Biochemist: A tyrosine set in a helix is the only aromatic residue at this site on the target, a bacterial transposase. The binder is a nanobody, and each chain is numbered sequentially, with no antibody scheme.

The target is: MSKVFRVTPKRVKKTNGTVLTPEMEVTVTTQQHTTDPFYNGAKEIKEAYMRLYGFDYQKACCSKNDFEFKKLD

The starting nanobody is: EVQLVESGGGLVQPGGSLTLSCAASGFTVSRNMMAWYRQAPGKKRELVAGITRKGEIFYMDSVKGRFTISRDNAKNSVYLQMNSLRAEDTAVYYCATSIIFRVGRYSIAAMLWGQGTLVTVSS

Computed backbone of the complex, before any changes:
């Protein structure tokens, strides 16, 4: 189980006036140890996308299947 | 040193055209995602157009058909041709790329931004 994850979009996704690209990677630290960084409605991931890219994860209708992730710790 | 420098902004009437330029140094535009963002006063910065690393081009819906993104690998530059400009296109336009640094098993992603170039479409 880990707290640090690299999250990477699998492909270009265009939804509701938003665009996500595979180059828009984030690194997140979860609030608790987990095997799945999307465990809590992807809270840390949503916040990272807004902070780094101004990307609205919820407006884009993103889900876990839109991403790959890798444990870093 | 990695740098992006925008130019070509100005004042234009509705229906007019402008070409924005973004000169990159310290990295190769042909091997990186390149994008144009814009920020109108009091609004969040929004993605306008881009080219992925693999060469896939995309536009926000409101500019599709009016704006064209392109790159010139010999000049290491990216362009935004803006036609049929409207008052709502008034904004500071930024050139951007995503940079990923890998340190051991960790990676850090950051957006590199240019200084911005102002486009004013006045009616």
């Amino acid at each position: 189980m880990s707290k640090v994850f690299r999250v990477t979009p699998k492909r270009v996704k265009k939804t509701n006036g938003t665009v996500l690209t595979p180059e828009m990677e984030v690194t997140v630290t979860t609030q608790q140890h987990t095997t799945d960084p999307f465990y809590n409605g992807a809270k840390e991931i949503k916040e990272a996308y807004m902070r780094l890219y101004g990307f609205d994860y919820q407006k884009a209708c993103c889900s876990k299947n839109d991403f790959e992730f890798k444990k870093l710790d | 040193e990695v740098q992006l420098v925008e130019s070509g902004g100005g004042l234009v009437q509705p229906g007019g055209s402008l070409t924005l330029s973004c000169a990159a140094s310290g990295f190769t535009v042909s091997r990186n995602m390149m994008a144009w963002y814009r920020q109108a006063p009091g609004k969040k910065r929004e993605l306008v157009a881009g080219i992925t690393r693999k060469g896939e081009i995309f536009y926000m819906d409101s500019v599709k058909g009016r704006f064209t993104i392109s790159r010139d690998n010999a000049k290491n530059s990216v362009y935004l041709q803006m036609n049929s400009l409207r008052a709502e296109d008034t904004a500071v336009y930024y050139c951007a790329t995503s940079i990923i640094f890998r340190v051991g098993r960790y990676s850090i992603a950051a957006m590199l931004w240019g200084q911005g170039t102002l486009v004013t479409v006045s009616s």

Structural biologist: Nothing here comes from an assay; structures and binding effects alike are a model's predictions. Each mutant is compared with the parent, the best design so far.

Biochemist: True or false: S107T, in the nanobody's CDR3, makes it a weaker binder.

Structural biologist: True, it is predicted to be weaker, so S107 stays. Threonine adds a methyl group beside the hydroxyl, but neither version is placed reliably on the target, so contacts can't explain the loss.

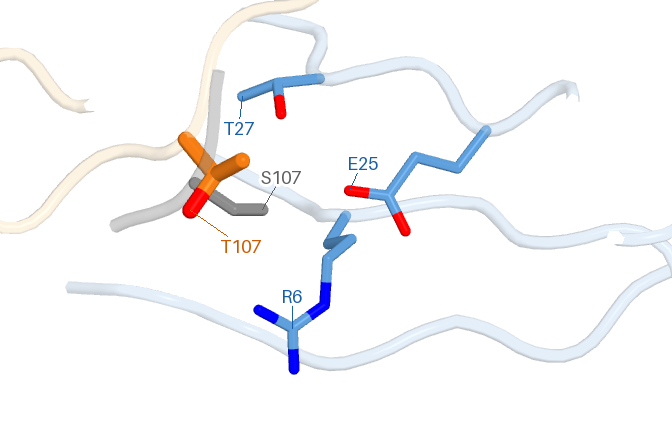
S107T is shown near target R6, E25 and T27, with the old side chain gray, the new one orange and target residues blue. Each close-up shows one of several predicted models, with close polar atoms joined by dashes; the discussion ignores those that don't recur across predictions.

Biochemist: Would T52S, in CDR2, be a gain or a loss for binding?

Structural biologist: A predicted loss, and the parent stands. This mutation removes a methyl group, but how either design docks is uncertain.

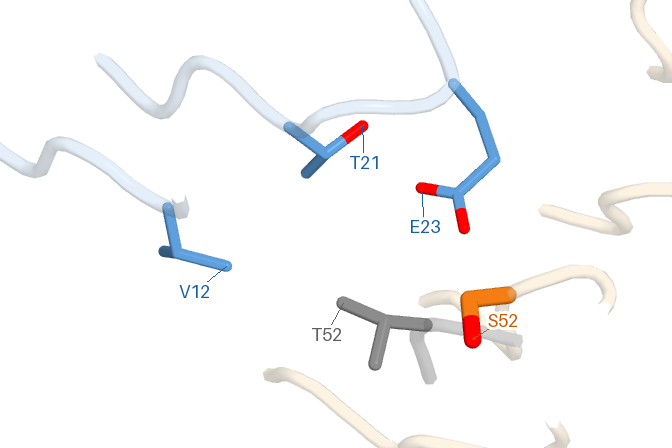
T52S is shown with target V12, T21 and E23.

Biochemist: How would R53A+F58S+M111D change engagement with the target?

Structural biologist: It weakens the modelled engagement. Two large CDR2 side chains shrink and a CDR3 methionine becomes an acid. Without a trustworthy pose or separate tests, I can't assign blame.

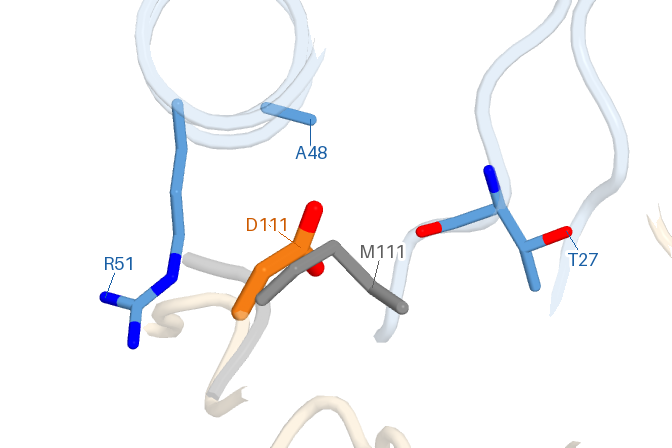
M111D is shown with target T27, A48 and R51, the old binder laid onto the new pose.

Biochemist: True or false: F58M alone weakens binding.

Structural biologist: True, by prediction. A flexible chain replaces an aromatic ring in CDR2, with no dependable interface to interpret. F58 is kept.

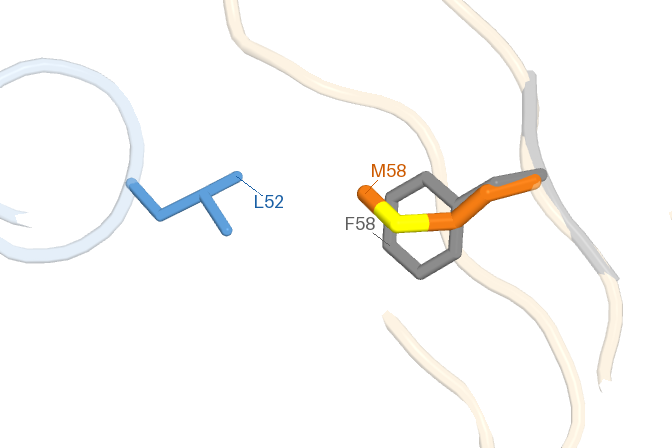
F58M is shown near target L52, with the old binder overlaid on the new pose.

Biochemist: Is R102F, in CDR3, a gain or a loss?

Structural biologist: A computed loss. Trading a positive charge for an aromatic ring leaves the docking unresolved, so the cause is unclear.

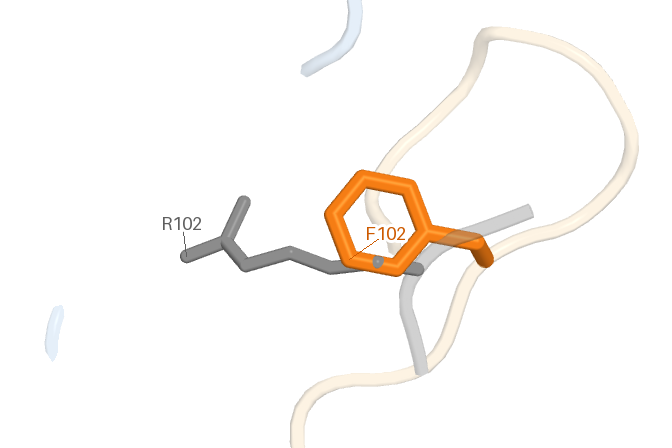
R102F is shown with the old binder laid onto the new pose and no target residue near enough to draw.

Biochemist: What does R53S+S98P+S107D do to engagement?

Structural biologist: It leaves predicted engagement about the same, so the parent stays. CDR2 loses an arginine while CDR3 gains a proline and an acid, and the complex remains too uncertain to read.

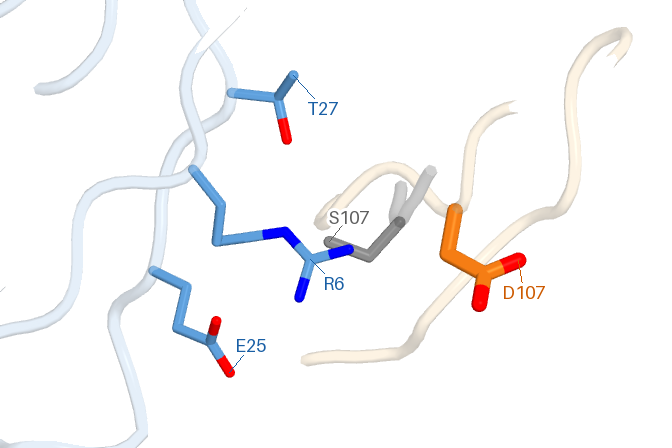
S107D is shown with target R6, E25 and T27.

Biochemist: True or false: R53Y makes the nanobody a weaker binder.

Structural biologist: True, in the model. An aromatic side chain at this CDR2 position brings no settled pose either, and we still have the starting sequence.

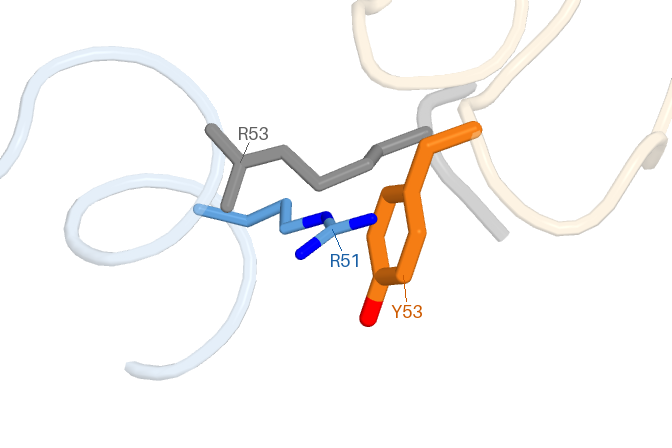
R53Y is shown near target R51, with the old binder superimposed on the new pose.

Biochemist: Would I100R, in CDR3, be a gain or a loss?

Structural biologist: A large predicted gain, and this mutant becomes the parent. The isoleucine version has no reliable placement, whereas binder R100 forms a salt bridge with target E25 and lies against target R6. The pairing with E25 plausibly anchors the loop, outweighing the repulsion between the neighbouring arginines.

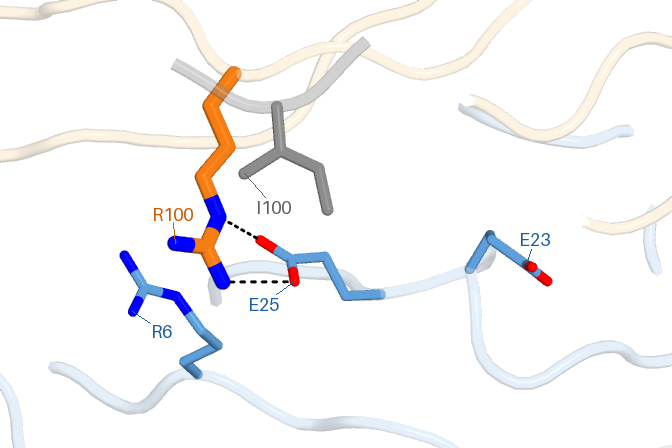
I100R is shown with target R6, E23 and E25.

Biochemist: How would R105S change engagement?

Structural biologist: It is expected to weaken it, so R105 stays. That CDR3 arginine only grazes target L72 and D73, and serine makes no lasting contact. Lost attraction to the acidic D73 might matter, but such faint contacts explain little.

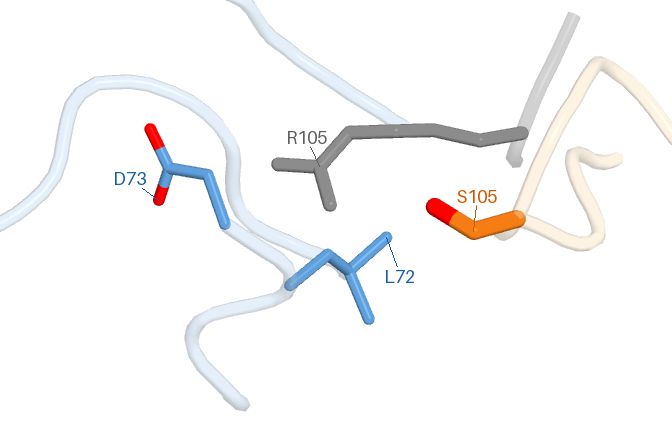
R105S is shown with target L72 and D73.

Biochemist: True or false: F101I+Y106I+S107D, all in CDR3, weakens binding.

Structural biologist: False, predicted binding strengthens, and all three are carried forward. Binder position 101 has no persistent contact either way, I106 rests on target V4 and L72 as the tyrosine does, and D107 keeps the backbone hydrogen bond to target R6.

The differences lie elsewhere. Binder A109 gains packing on target V26 and a backbone hydrogen bond to T27, while binder S98 moves its hydrogen bond from target Y53 to the backbone of E23. The loop may seat better, but no single mutation can take the credit.

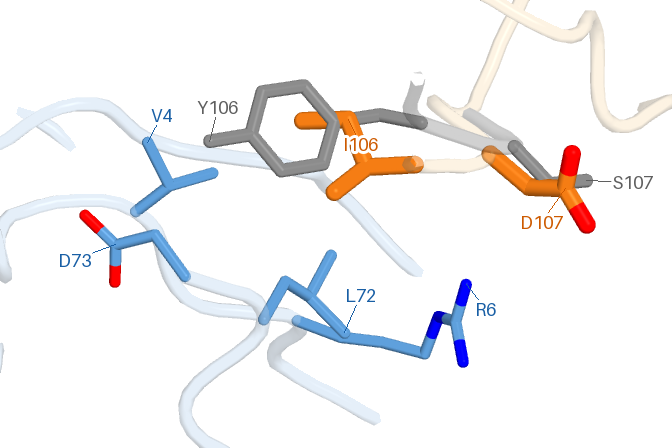
Y106I+S107D is shown with target V4, R6, L72 and D73.

Biochemist: Is F58Y+I106E+I108T a gain or a loss?

Structural biologist: A large predicted loss, so the parent stays. Binder Y58 still covers target V19 and T21, but E106 loses target V4, keeping only L72, and T108 hydrogen-bonds to target T27 where isoleucine packs. Binder M33 also leaves target T21 and M24, and S98 loses its bond to target E23. I suspect polar groups suit those CDR3 packing sites poorly, though the mutations aren't separated.

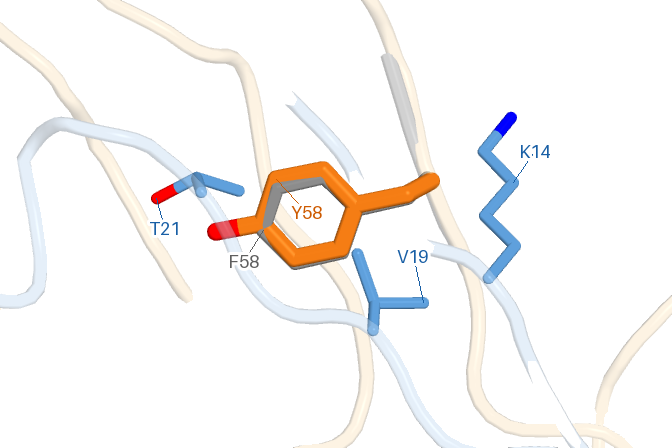
F58Y is shown with target K14, V19 and T21.

Biochemist: How does I106Y+I108V+A109P affect engagement?

Structural biologist: It weakens it in the model, and none is kept. Binder Y106 and V108 retain the parent's partners. P109 still touches target E25, but trades V26 for L52 and loses the backbone hydrogen bond to T27. Proline has no amide hydrogen to donate, which may explain that. Binder M33 also slips off target T21, and binder S98 off target E23 and Y53.

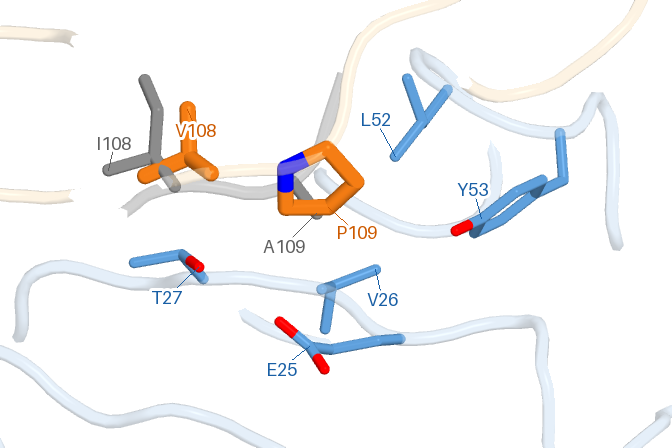
I108V+A109P is shown with target E25, V26, T27, L52 and Y53.

Biochemist: True or false: S98P by itself makes a weaker binder.

Structural biologist: False, it is predicted to be stronger and becomes the parent. The serine hydrogen-bonds to the backbone of target E23 and touches target Y53; proline simply packs against E23. Its ring may hold CDR3 in a useful shape, repaying the lost bond. The earlier mutant containing S98P shows no gain, but it carries other mutations and lacks R100.

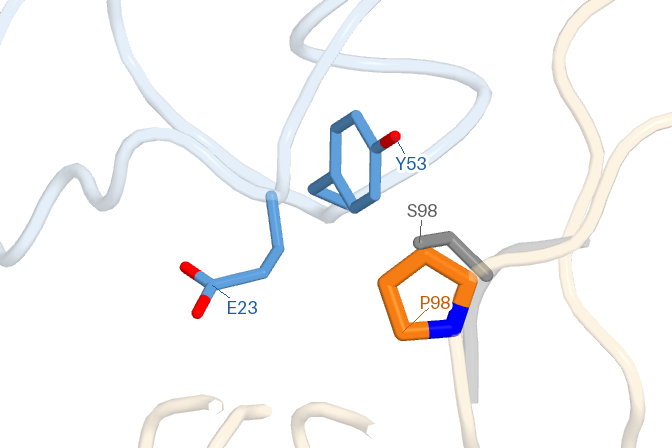
S98P is shown with target E23 and Y53.

Biochemist: Would A109L be a gain or a loss?

Structural biologist: A large computed loss, so alanine stays. Leucine keeps the contact with target E25 but loses V26 and the backbone hydrogen bond to T27. Further off, binder M33 leaves target T21, binder P98 leaves target E23, and framework Y37 loses its bond to the backbone of target Y53. As with proline, a larger residue probably keeps CDR3 from lying close along the target strand.

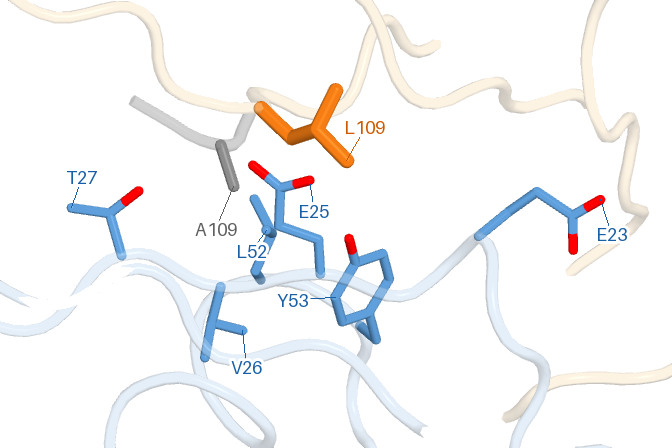
A109L is shown with target E23, E25, V26, T27, L52 and Y53.

Biochemist: How would E56Y+F58W+R100L change engagement?

Structural biologist: It weakens predicted engagement, and the parent stands. Binder Y56 stays on target V12 but replaces the salt bridge to K14 with a hydrogen bond, while W58 keeps target V19 and T21. L100 leaves target R6 and only brushes E25.

Binder T52 picks up target E23, but P98 loses it, M33 loses target T21, and D107 loses its backbone bond to target R6. The missing salt bridges are a likely cause, though not an isolated one.

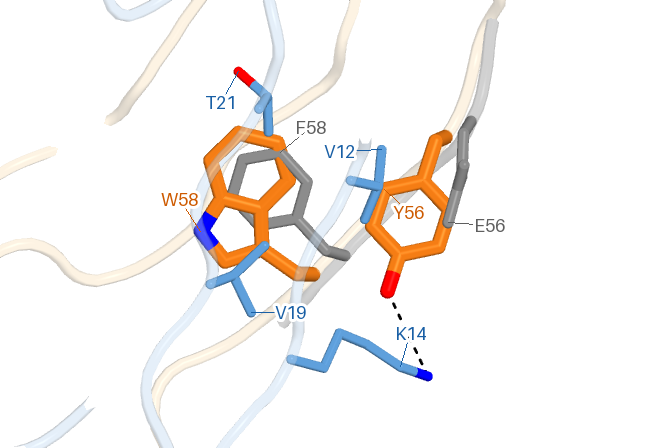
E56Y+F58W is shown with target V12, K14, V19 and T21.

Biochemist: True or false: R53K+G55D+V103E weakens binding.

Structural biologist: False; predicted binding barely shifts, so we keep the parent. Binder K53 packs against target E23 and bonds to it through the backbone, just as arginine does. Binder positions 55 and 103 make no sustained contact before or after, which may be why acids are tolerated there.

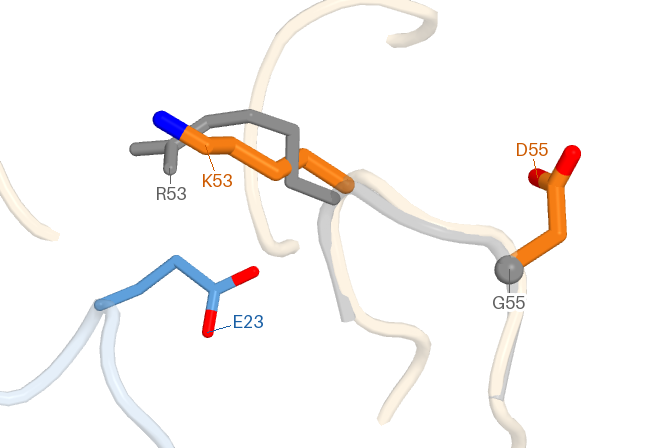
R53K+G55D is shown with target E23.

Biochemist: Which design ranks best overall?

Structural biologist: The one carrying S98P+I100R+F101I+Y106I+S107D. It ranks far above the start and has a confidently predicted interface.

Its sequence is: EVQLVESGGGLVQPGGSLTLSCAASGFTVSRNMMAWYRQAPGKKRELVAGITRKGEIFYMDSVKGRFTISRDNAKNSVYLQMNSLRAEDTAVYYCATPIRIRVGRIDIAAMLWGQGTLVTVSS

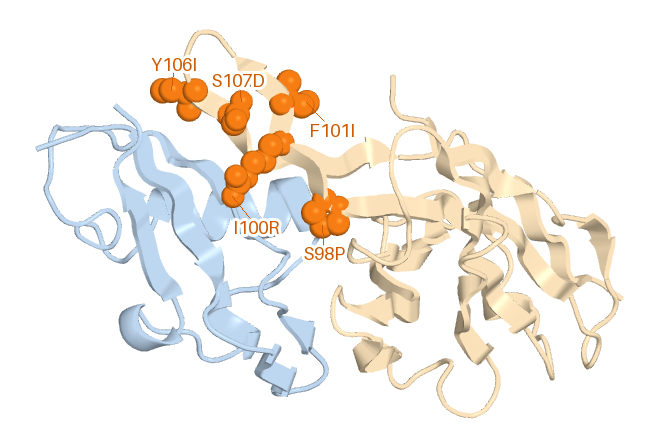
The whole final complex is shown with the target pale blue, the binder pale orange and side chains that differ from the start as orange spheres.

Biochemist: So what does this target want from a binder?

Structural biologist: The predictions favor a CDR3 with arginine at 100 to pair with target E25, proline at 98 against target E23, and a small alanine at 109 whose backbone can reach target T27. They favor nonpolar side chains at binder 106, on target V4 and L72, and at binder 108, on target T27, while binder 107 holds target R6 through its backbone.

Around that loop, the best model has an acid at binder 56 for target K14, an aromatic ring at binder 58 over target V19 and T21, and binder M33 against target T21, E23 and M24. Binder Y37 and M111 meet the helical tyrosine, target Y53. Those last three binder residues are never varied alone, so their roles rest on modelled contacts.

The predictions argue against leucine at binder 109 or serine at 105. Less firmly, since the evidence comes from combined mutations, they also disfavor proline at 109, polar residues at 106 and 108, and giving up the salt bridges at 56 and 100.